Designing a minibinder against Cx9C motif-containing protein 4

A surface that mixes hydrocarbon with charge poses a chemical problem: a binder must cover the nonpolar groups without stripping water from polar groups that it cannot pair. The site considered here, on mitochondrial Cx9C motif-containing protein 4 from Exobasidiomycetes, is such a surface. Its helices and loops present aliphatic side chains and a tryptophan among glutamines and charged residues.

The target sequence, which may be one domain of the protein, is: MPSDNLDGDSPCHPHACAIQSCMQKTWDQDKCQALIDDLHRCCARFYIKKPGAATESCPLESVVRKRLKGMNEDGLLKDMEKNAK

The starting design, a minibinder of 70 residues, is: SPEIKRRIKRIIKRFWFLLFMADISDEKRKEIKDLLKALVKELQSENINDEKIKELIEKLKKVERKIRKQ

Computed backbone of the complex, before any changes:
Amino acid sequence: MPSDNLDGDSPCHPHACAIQSCMQKTWDQDKCQALIDDLHRCCARFYIKKPGAATESCPLESVVRKRLKGMNEDGLLKDMEKNAK
Amino acid sequence: SPEIKRRIKRIIKRFWFLLFMADISDEKRKEIKDLLKALVKELQSENINDEKIKELIEKLKKVERKIRKQ
């Protein structure tokens, strides 16, 4: 499983790399959906740890929340809401 | 030609990134996904139809412009 690297220079970057590798191998986004979901989970953990921060591998926090709702990740959503202004 | 295939692959990767990074409507997301699937199918065919590729890329660019206006 890809590392989160939340304290490193490129948080969640290994998750983005895993998606790119899967897409290059399969050329089918549906086959890579689990990896895409894992990226959004990593990005949720990033925003929980560092509210207001940004990283190139993550969509905006609002996009991550929207995706998590579709993934039934109520626990991560709850933790993200604790840090909301 | 290998250069054309490389360019098509870059376009596909760019729009895949857009699909999960951008805040786009479900309608536009489906439109992009369908266009990308068609583009990938053409890229993997024995005889790539350059005119079909150009048409698919122009449709993708049109959707991207609509997203940027929002």
């Amino acid at each position: 499983m890809p590392s989160d690297n939340l304290d490193g220079d490129s948080p969640c970057h290994p998750h983005a790399c895993a998606i790119q590798s899967c897409m290059q191998k399969t050329w089918d986004q549906d086959k890579c959906q689990a990896l895409i979901d894992d990226l959004h989970r990593c990005c949720a953990r990033f925003y929980i740890k560092k509210p207001g921060a940004a990283t190139e591998s993550c969509p905006l926090e609002s996009v991550v929340r929207k995706r998590l709702k579709g993934m039934n990740e109520d626990g991560l959503l709850k933790d993200m809401e604790k840090n909301a202004k | 030609s290998p250069e054309i295939k490389r360019r098509i692959k870059r376009i596909i990767k760019r729009f895949w990134f857009l699909l999960f990074m951008a805040d786009i409507s479900d309608e536009k997301r489906k439109e992009i996904k369908d266009l990308l699937k068609a583009l990938v199918k053409e890229l993997q065919s024995e005889n790539i139809n350059d005119e079909k590729i150009k048409e698919l890329i122009e449709k993708l660019k049109k959707v991207e412009r609509k997203i940027r206006k929002q």

All structures and effects on binding described here are computed, and none is measured. In the starting complex, the binder's Lys9, Ile12, Trp16 and Val40 gather around the target's Trp27. Farther along the binder's first helix, Phe20 meets target Ile19 and Ile36, and Met21 lies against target Cys58 and Pro59. Salt bridges join Asp23 in the binder's loop to target Lys66, and Lys33 and Lys37 in its second helix to target Asp30. Each variant carries one substitution in the binder and is compared with the template, meaning the best design so far.

1. Introduced into the starting design, Ala22 to Gly produces a predicted gain in binding. This loop position only grazes target Val63, before and after. The new contacts arise elsewhere, as binder Phe20 reaches target Gln29 and binder Arg29 settles against target Arg67. Glycine allows backbone angles that other residues disfavor, so it may let the loop seat its neighbors more comfortably. The variant becomes the template.

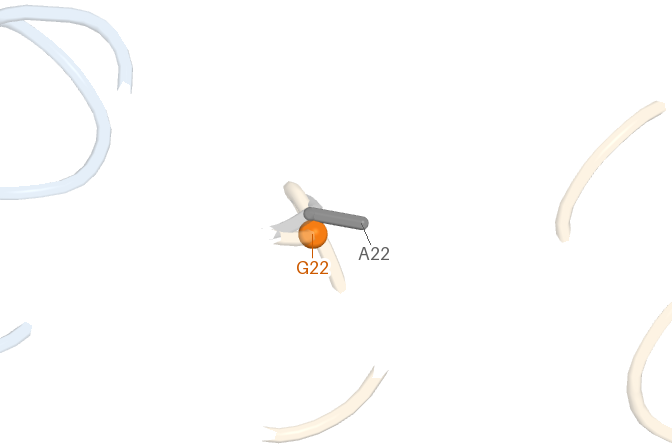
Ala22 to Gly, with the old residue in gray and the new in orange; target residues are blue in the close-ups, but none is near enough to appear here. These views use one predicted model apiece and draw its polar contacts as dashes; a bond that most other predictions lack is treated as absent in the text.

2. The Gly22 to His variant looks like a step backward in the prediction. Histidine makes no more of target Val63 than glycine does. Binder Leu43 gains a contact with target Trp27, but the contacts acquired in variant 1 disappear, and binder Asp23 no longer rests on Val63. The added side chain appears to disturb the loop while contributing little itself, and Gly22 stays.

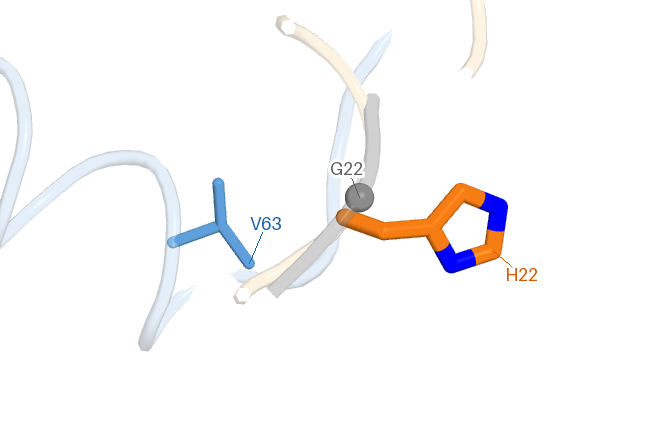
Gly22 to His, shown with target Val63.

3. The short version for Asp23 to Glu: much worse binding is predicted. In the template, the aspartate lies against target Val63 and pairs with target Lys66, whereas the variant cannot be placed on the target with confidence. Glutamate keeps the charge and adds only a methylene group, which suggests that reach or local loop geometry matters here.

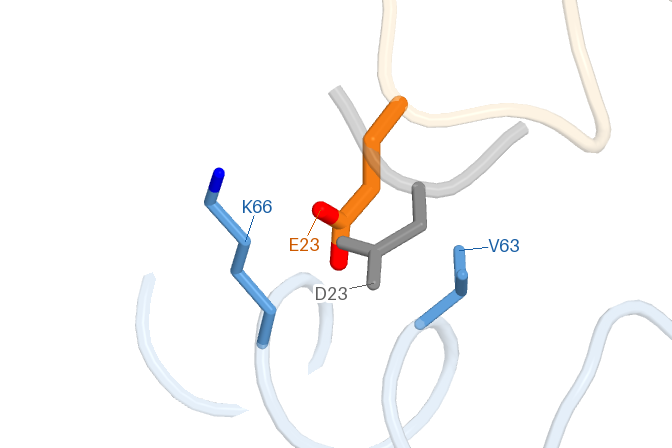
Asp23 to Glu, shown with target Val63 and Lys66.

4. Introduced into the template, Ile12 to Trp produces a large loss in predicted binding. The isoleucine, on the first helix, is part of the cluster around target Trp27, and no reliable complex emerges once it is replaced. Two indole rings can stack favorably, but there may be no room for a second ring in this cluster.

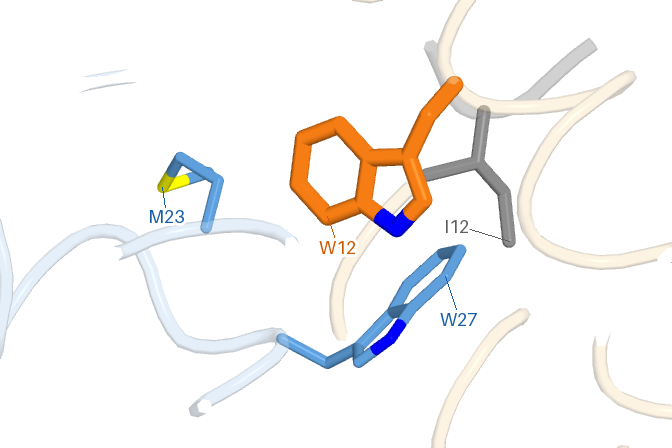
Ile12 to Trp, overlaid on the template's pose, with target Met23 and Trp27.

5. The Lys33 to Met variant looks, by computation, like a long step backward. From the second helix, the lysine leans on target Gln29 and forms a salt bridge with target Asp30. Methionine offers a similarly flexible chain without the charge, and the variant's binding mode is uncertain. Loss of the ion pair is a plausible cause.

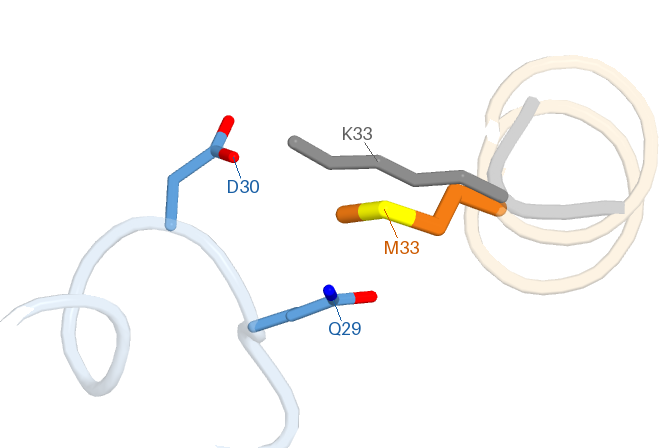
Lys33 to Met, overlaid on the template's pose, with target Gln29 and Asp30.

6. In brief, Gly22 to Phe is expected to bind far worse. Glycine makes only marginal contact with target Val63, and with phenylalanine there is no dependable arrangement to inspect. Alanine, histidine and phenylalanine all fare worse than glycine, so this position probably needs either minimal bulk or glycine's backbone freedom.

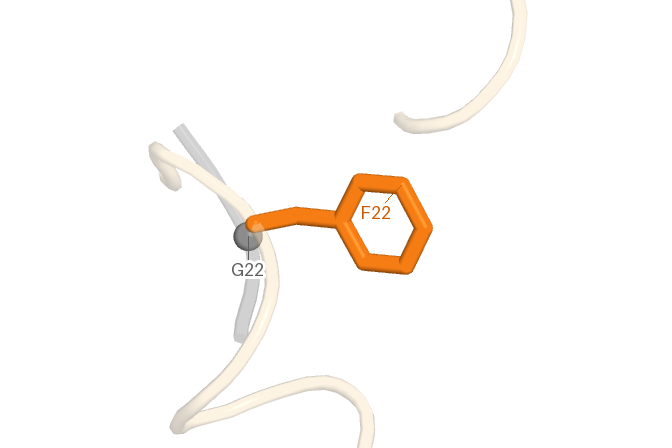
Gly22 to Phe, with no target residue near enough to be drawn.

7. Placed in the template, Phe20 to His produces essentially no net change in predicted binding. The phenyl ring touches target Ile19, Met23, Gln29 and Ile36. Histidine retains only Ile36 from this set, but it makes a backbone hydrogen bond with target His40, while binder Trp16 picks up target Gln29. These additions may offset the reduced nonpolar contact. With no advantage to the change, the template keeps Phe20.

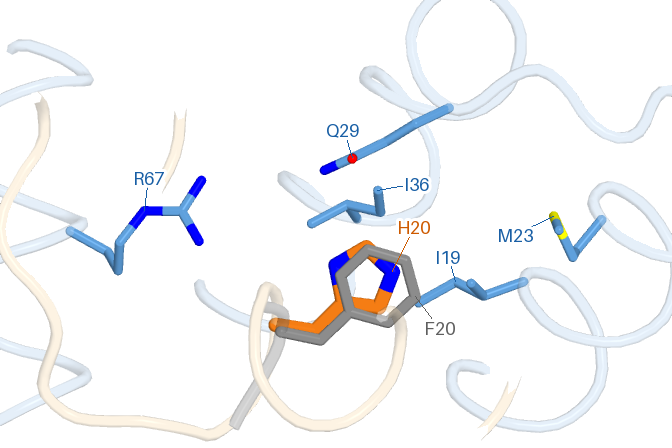
Phe20 to His, shown with target Ile19, Met23, Gln29, Ile36 and Arg67.

8. The Leu19 to Lys variant looks like an even trade in the model. Leucine, late in the first helix, merely brushes target Gln29. Lysine forms a hydrogen bond with that residue and a backbone hydrogen bond with target Arg67. The binder's nearby rings also change partners on the target: Trp16 exchanges Met23 and Trp27 for Ile19 and a hydrogen bond to Gln29, and Phe20 exchanges Ile19 for Leu39. Gains and losses apparently cancel, a reminder that new hydrogen bonds need not improve an interface. The lysine is not retained.

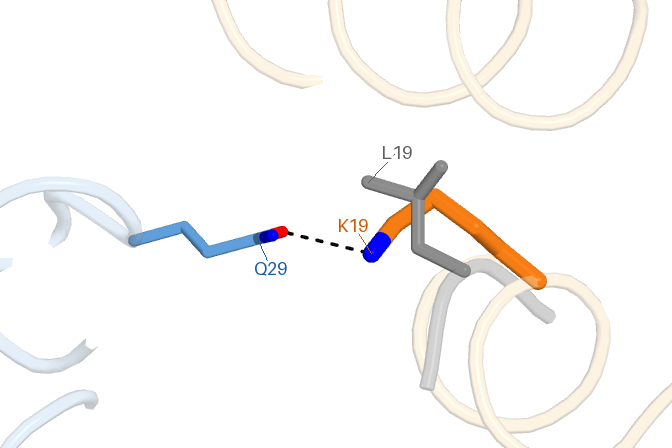
Leu19 to Lys, shown with target Gln29.

9. The short version for Lys13 to Ile: better binding is predicted. In the current template this first-helix lysine rests on target Trp27, while isoleucine spans both Trp27 and Gln24. Binder Phe17 now meets target Gln20, and binder Phe20 adds target Leu39 and His40. In exchange, binder Phe20 and Lys33 give up their packing with target Gln29, as does binder Arg29 with target Arg67. A compact, branched hydrocarbon plausibly suits the surface beside the indole better than a flexible, charged chain. The template now carries Ile13 and Gly22.

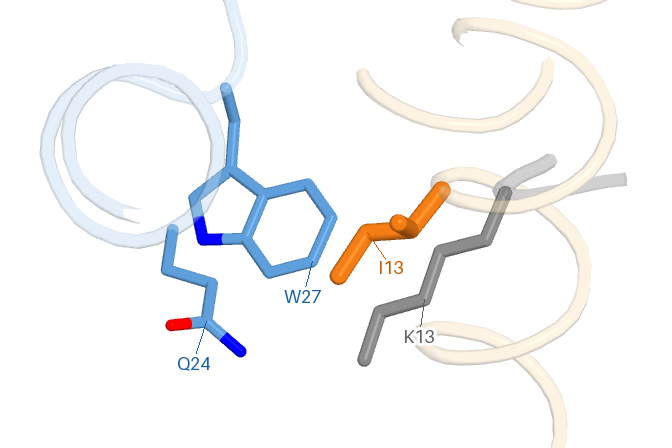
Lys13 to Ile, shown with target Gln24 and Trp27.

10. Introduced into this template, Phe17 to Met produces a large predicted loss in binding. The phenylalanine, one helical turn from binder Ile13, lies against target Gln20, and the variant has no well-defined position on the target. Methionine is also hydrophobic, so the missing property may be the broad, rigid face of the ring.

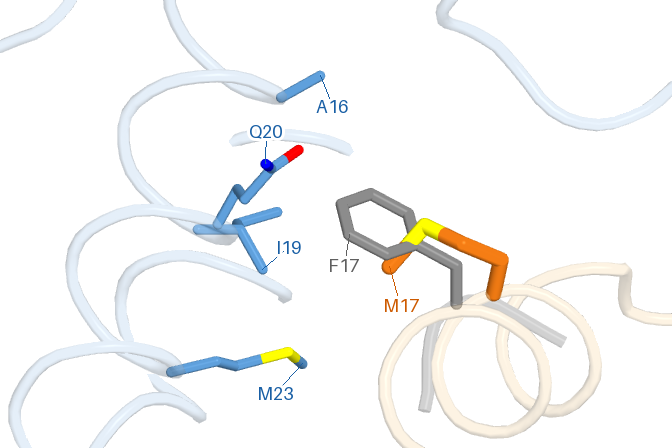
Phe17 to Met, overlaid on the template's pose, with target Ala16, Ile19, Gln20 and Met23.

11. The Asp23 to Trp variant looks like a major setback in the prediction. Aspartate supplies contact with target Val63 and the salt bridge to target Lys66. An indole could in principle cover the valine, but it cannot supply the charge, and no trustworthy complex results. Taken with the glutamate variant, this suggests that the loop prefers a short acidic residue.

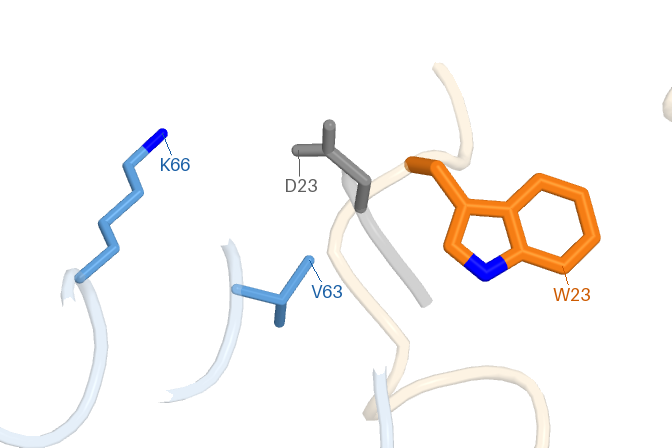
Asp23 to Trp, shown with target Val63 and Lys66.

12. In short, Phe17 to Val is predicted to bind much worse. Removing the ring that meets target Gln20 again leaves the binder's placement unresolved. Valine is shorter and less favorable in a helix, but methionine suits helices well and also fares badly. Loss of the aromatic surface is therefore the simpler inference for both.

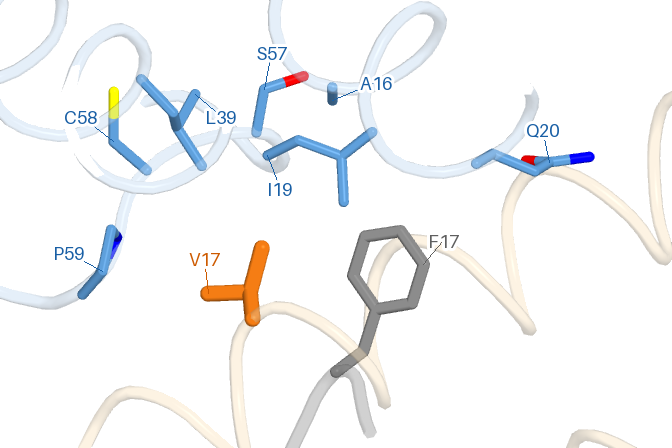
Phe17 to Val, shown with target Ala16, Ile19, Gln20, Leu39, Ser57, Cys58 and Pro59.

13. Introduced into the template, Leu19 to Gly produces a large gain in predicted binding. Leucine hardly engages target Gln29, and glycine only skims target Arg67, so the position's own contacts do not explain the result. The main change is at binder Trp16, one turn away, which gains target Ile19, Cys32 and Ile36, while binder Phe20 releases target Met23. Glycine usually destabilizes a helix, but here the absence of a long side chain, whether leucine or lysine, may let the indole settle into the nonpolar patch. Gly19 joins Ile13 and Gly22 in the template.

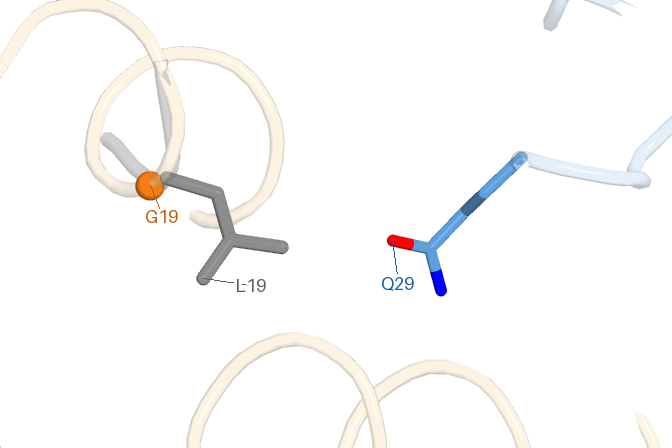
Leu19 to Gly, shown with target Gln29.

14. The Trp16 to Val variant looks like a severe step backward in the model. The template's tryptophan now stretches across target Ile19, Met23, Gln29, Cys32 and Ile36. Valine is presumably too small to bridge these residues, and the variant finds no convincing fit.

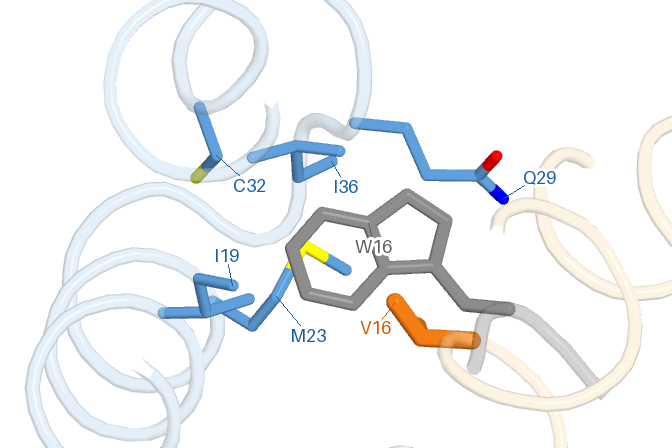
Trp16 to Val, shown with target Ile19, Met23, Gln29, Cys32 and Ile36.

15. The short version for Trp16 to Met: far weaker binding is expected. Methionine could reach farther than valine into the patch that the indole covers, yet the complex is again uncertain. Nonpolar character alone seems insufficient, and the site probably requires the area and flat shape of the ring system.

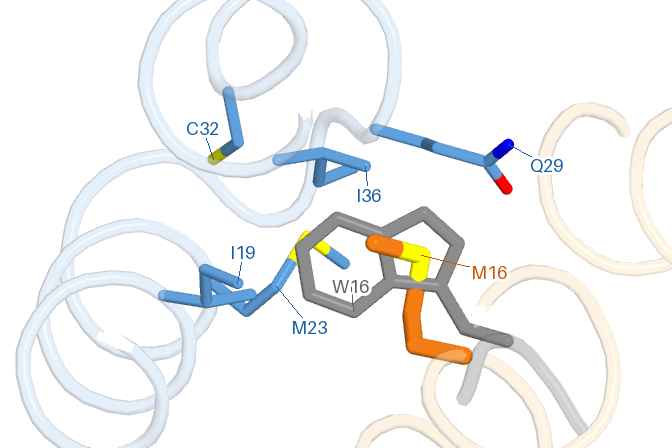
Trp16 to Met, shown with target Ile19, Met23, Gln29, Cys32 and Ile36.

16. Introduced into the template that now contains Gly19, Phe17 to Met produces a predicted loss in binding. Phenylalanine here contacts target Ile19 and Gln20, whereas methionine scarcely reaches Gln20. The effect spreads along the binder: Ile13 loses target Gln24, Met21 loses target Ser57, and Ile24 loses its backbone hydrogen bond with target Lys66. The penalty is milder than in variant 10, perhaps because a better-seated Trp16 holds the binder in place. Phe17 is kept.

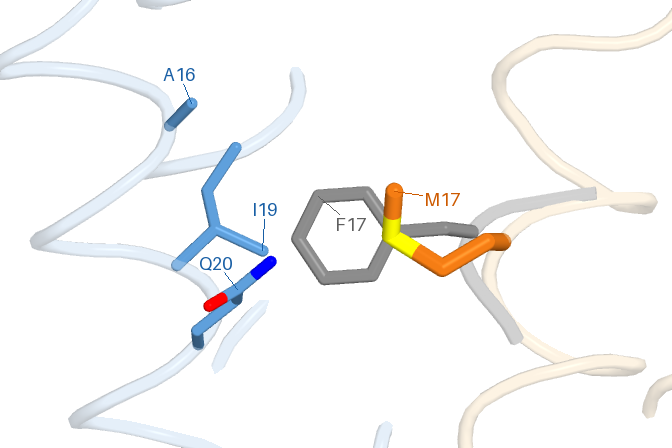
Phe17 to Met, shown with target Ala16, Ile19 and Gln20.

The best design overall is variant 13, which combines Lys13 to Ile, Leu19 to Gly and Ala22 to Gly. Its interface is modelled with confidence, and it is predicted to bind far better than the starting design.

Its sequence is: SPEIKRRIKRIIIRFWFLGFMGDISDEKRKEIKDLLKALVKELQSENINDEKIKELIEKLKKVERKIRKQ

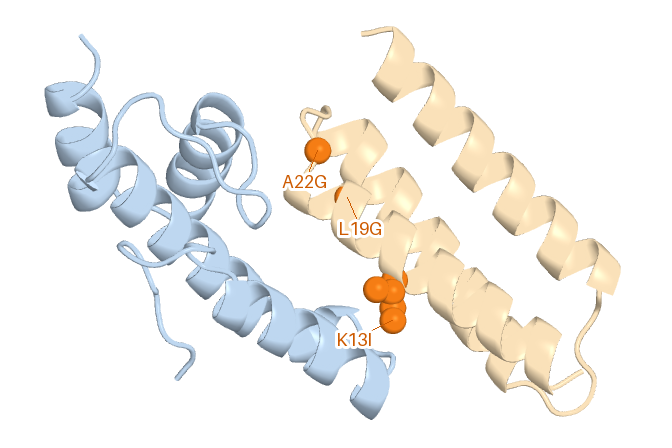
The whole final complex, with the target in pale blue, the binder in pale orange and the side chains that differ from the start as orange spheres.

For this target, the predictions favor a binder helix with an aromatic face. Trp16 covers the patch around target Ile19, Met23, Cys32 and Ile36, Phe17 lies on target Ile19 and Gln20, and Phe20 extends to target Leu39 and His40. Histidine does about as well at binder position 20 in the earlier template where it is tried. Around target Trp27, the favored design places isoleucines at positions 12 and 13. It also keeps Lys33 opposite target Asp30 and the short Asp23 beside target Val63, although the aspartate's salt bridge to target Lys66 is absent from the final model. Binder Lys9, Met21, Lys37 and Val40 also make contacts, but their importance is untested.

At binder positions 19 and 22, where the side chains tried bring no net benefit, the predictions favor glycine. They weigh against replacing the rings at 16 and 17 with methionine or valine, adding bulk at 12, 22 or 23, and removing the positive charge at 33.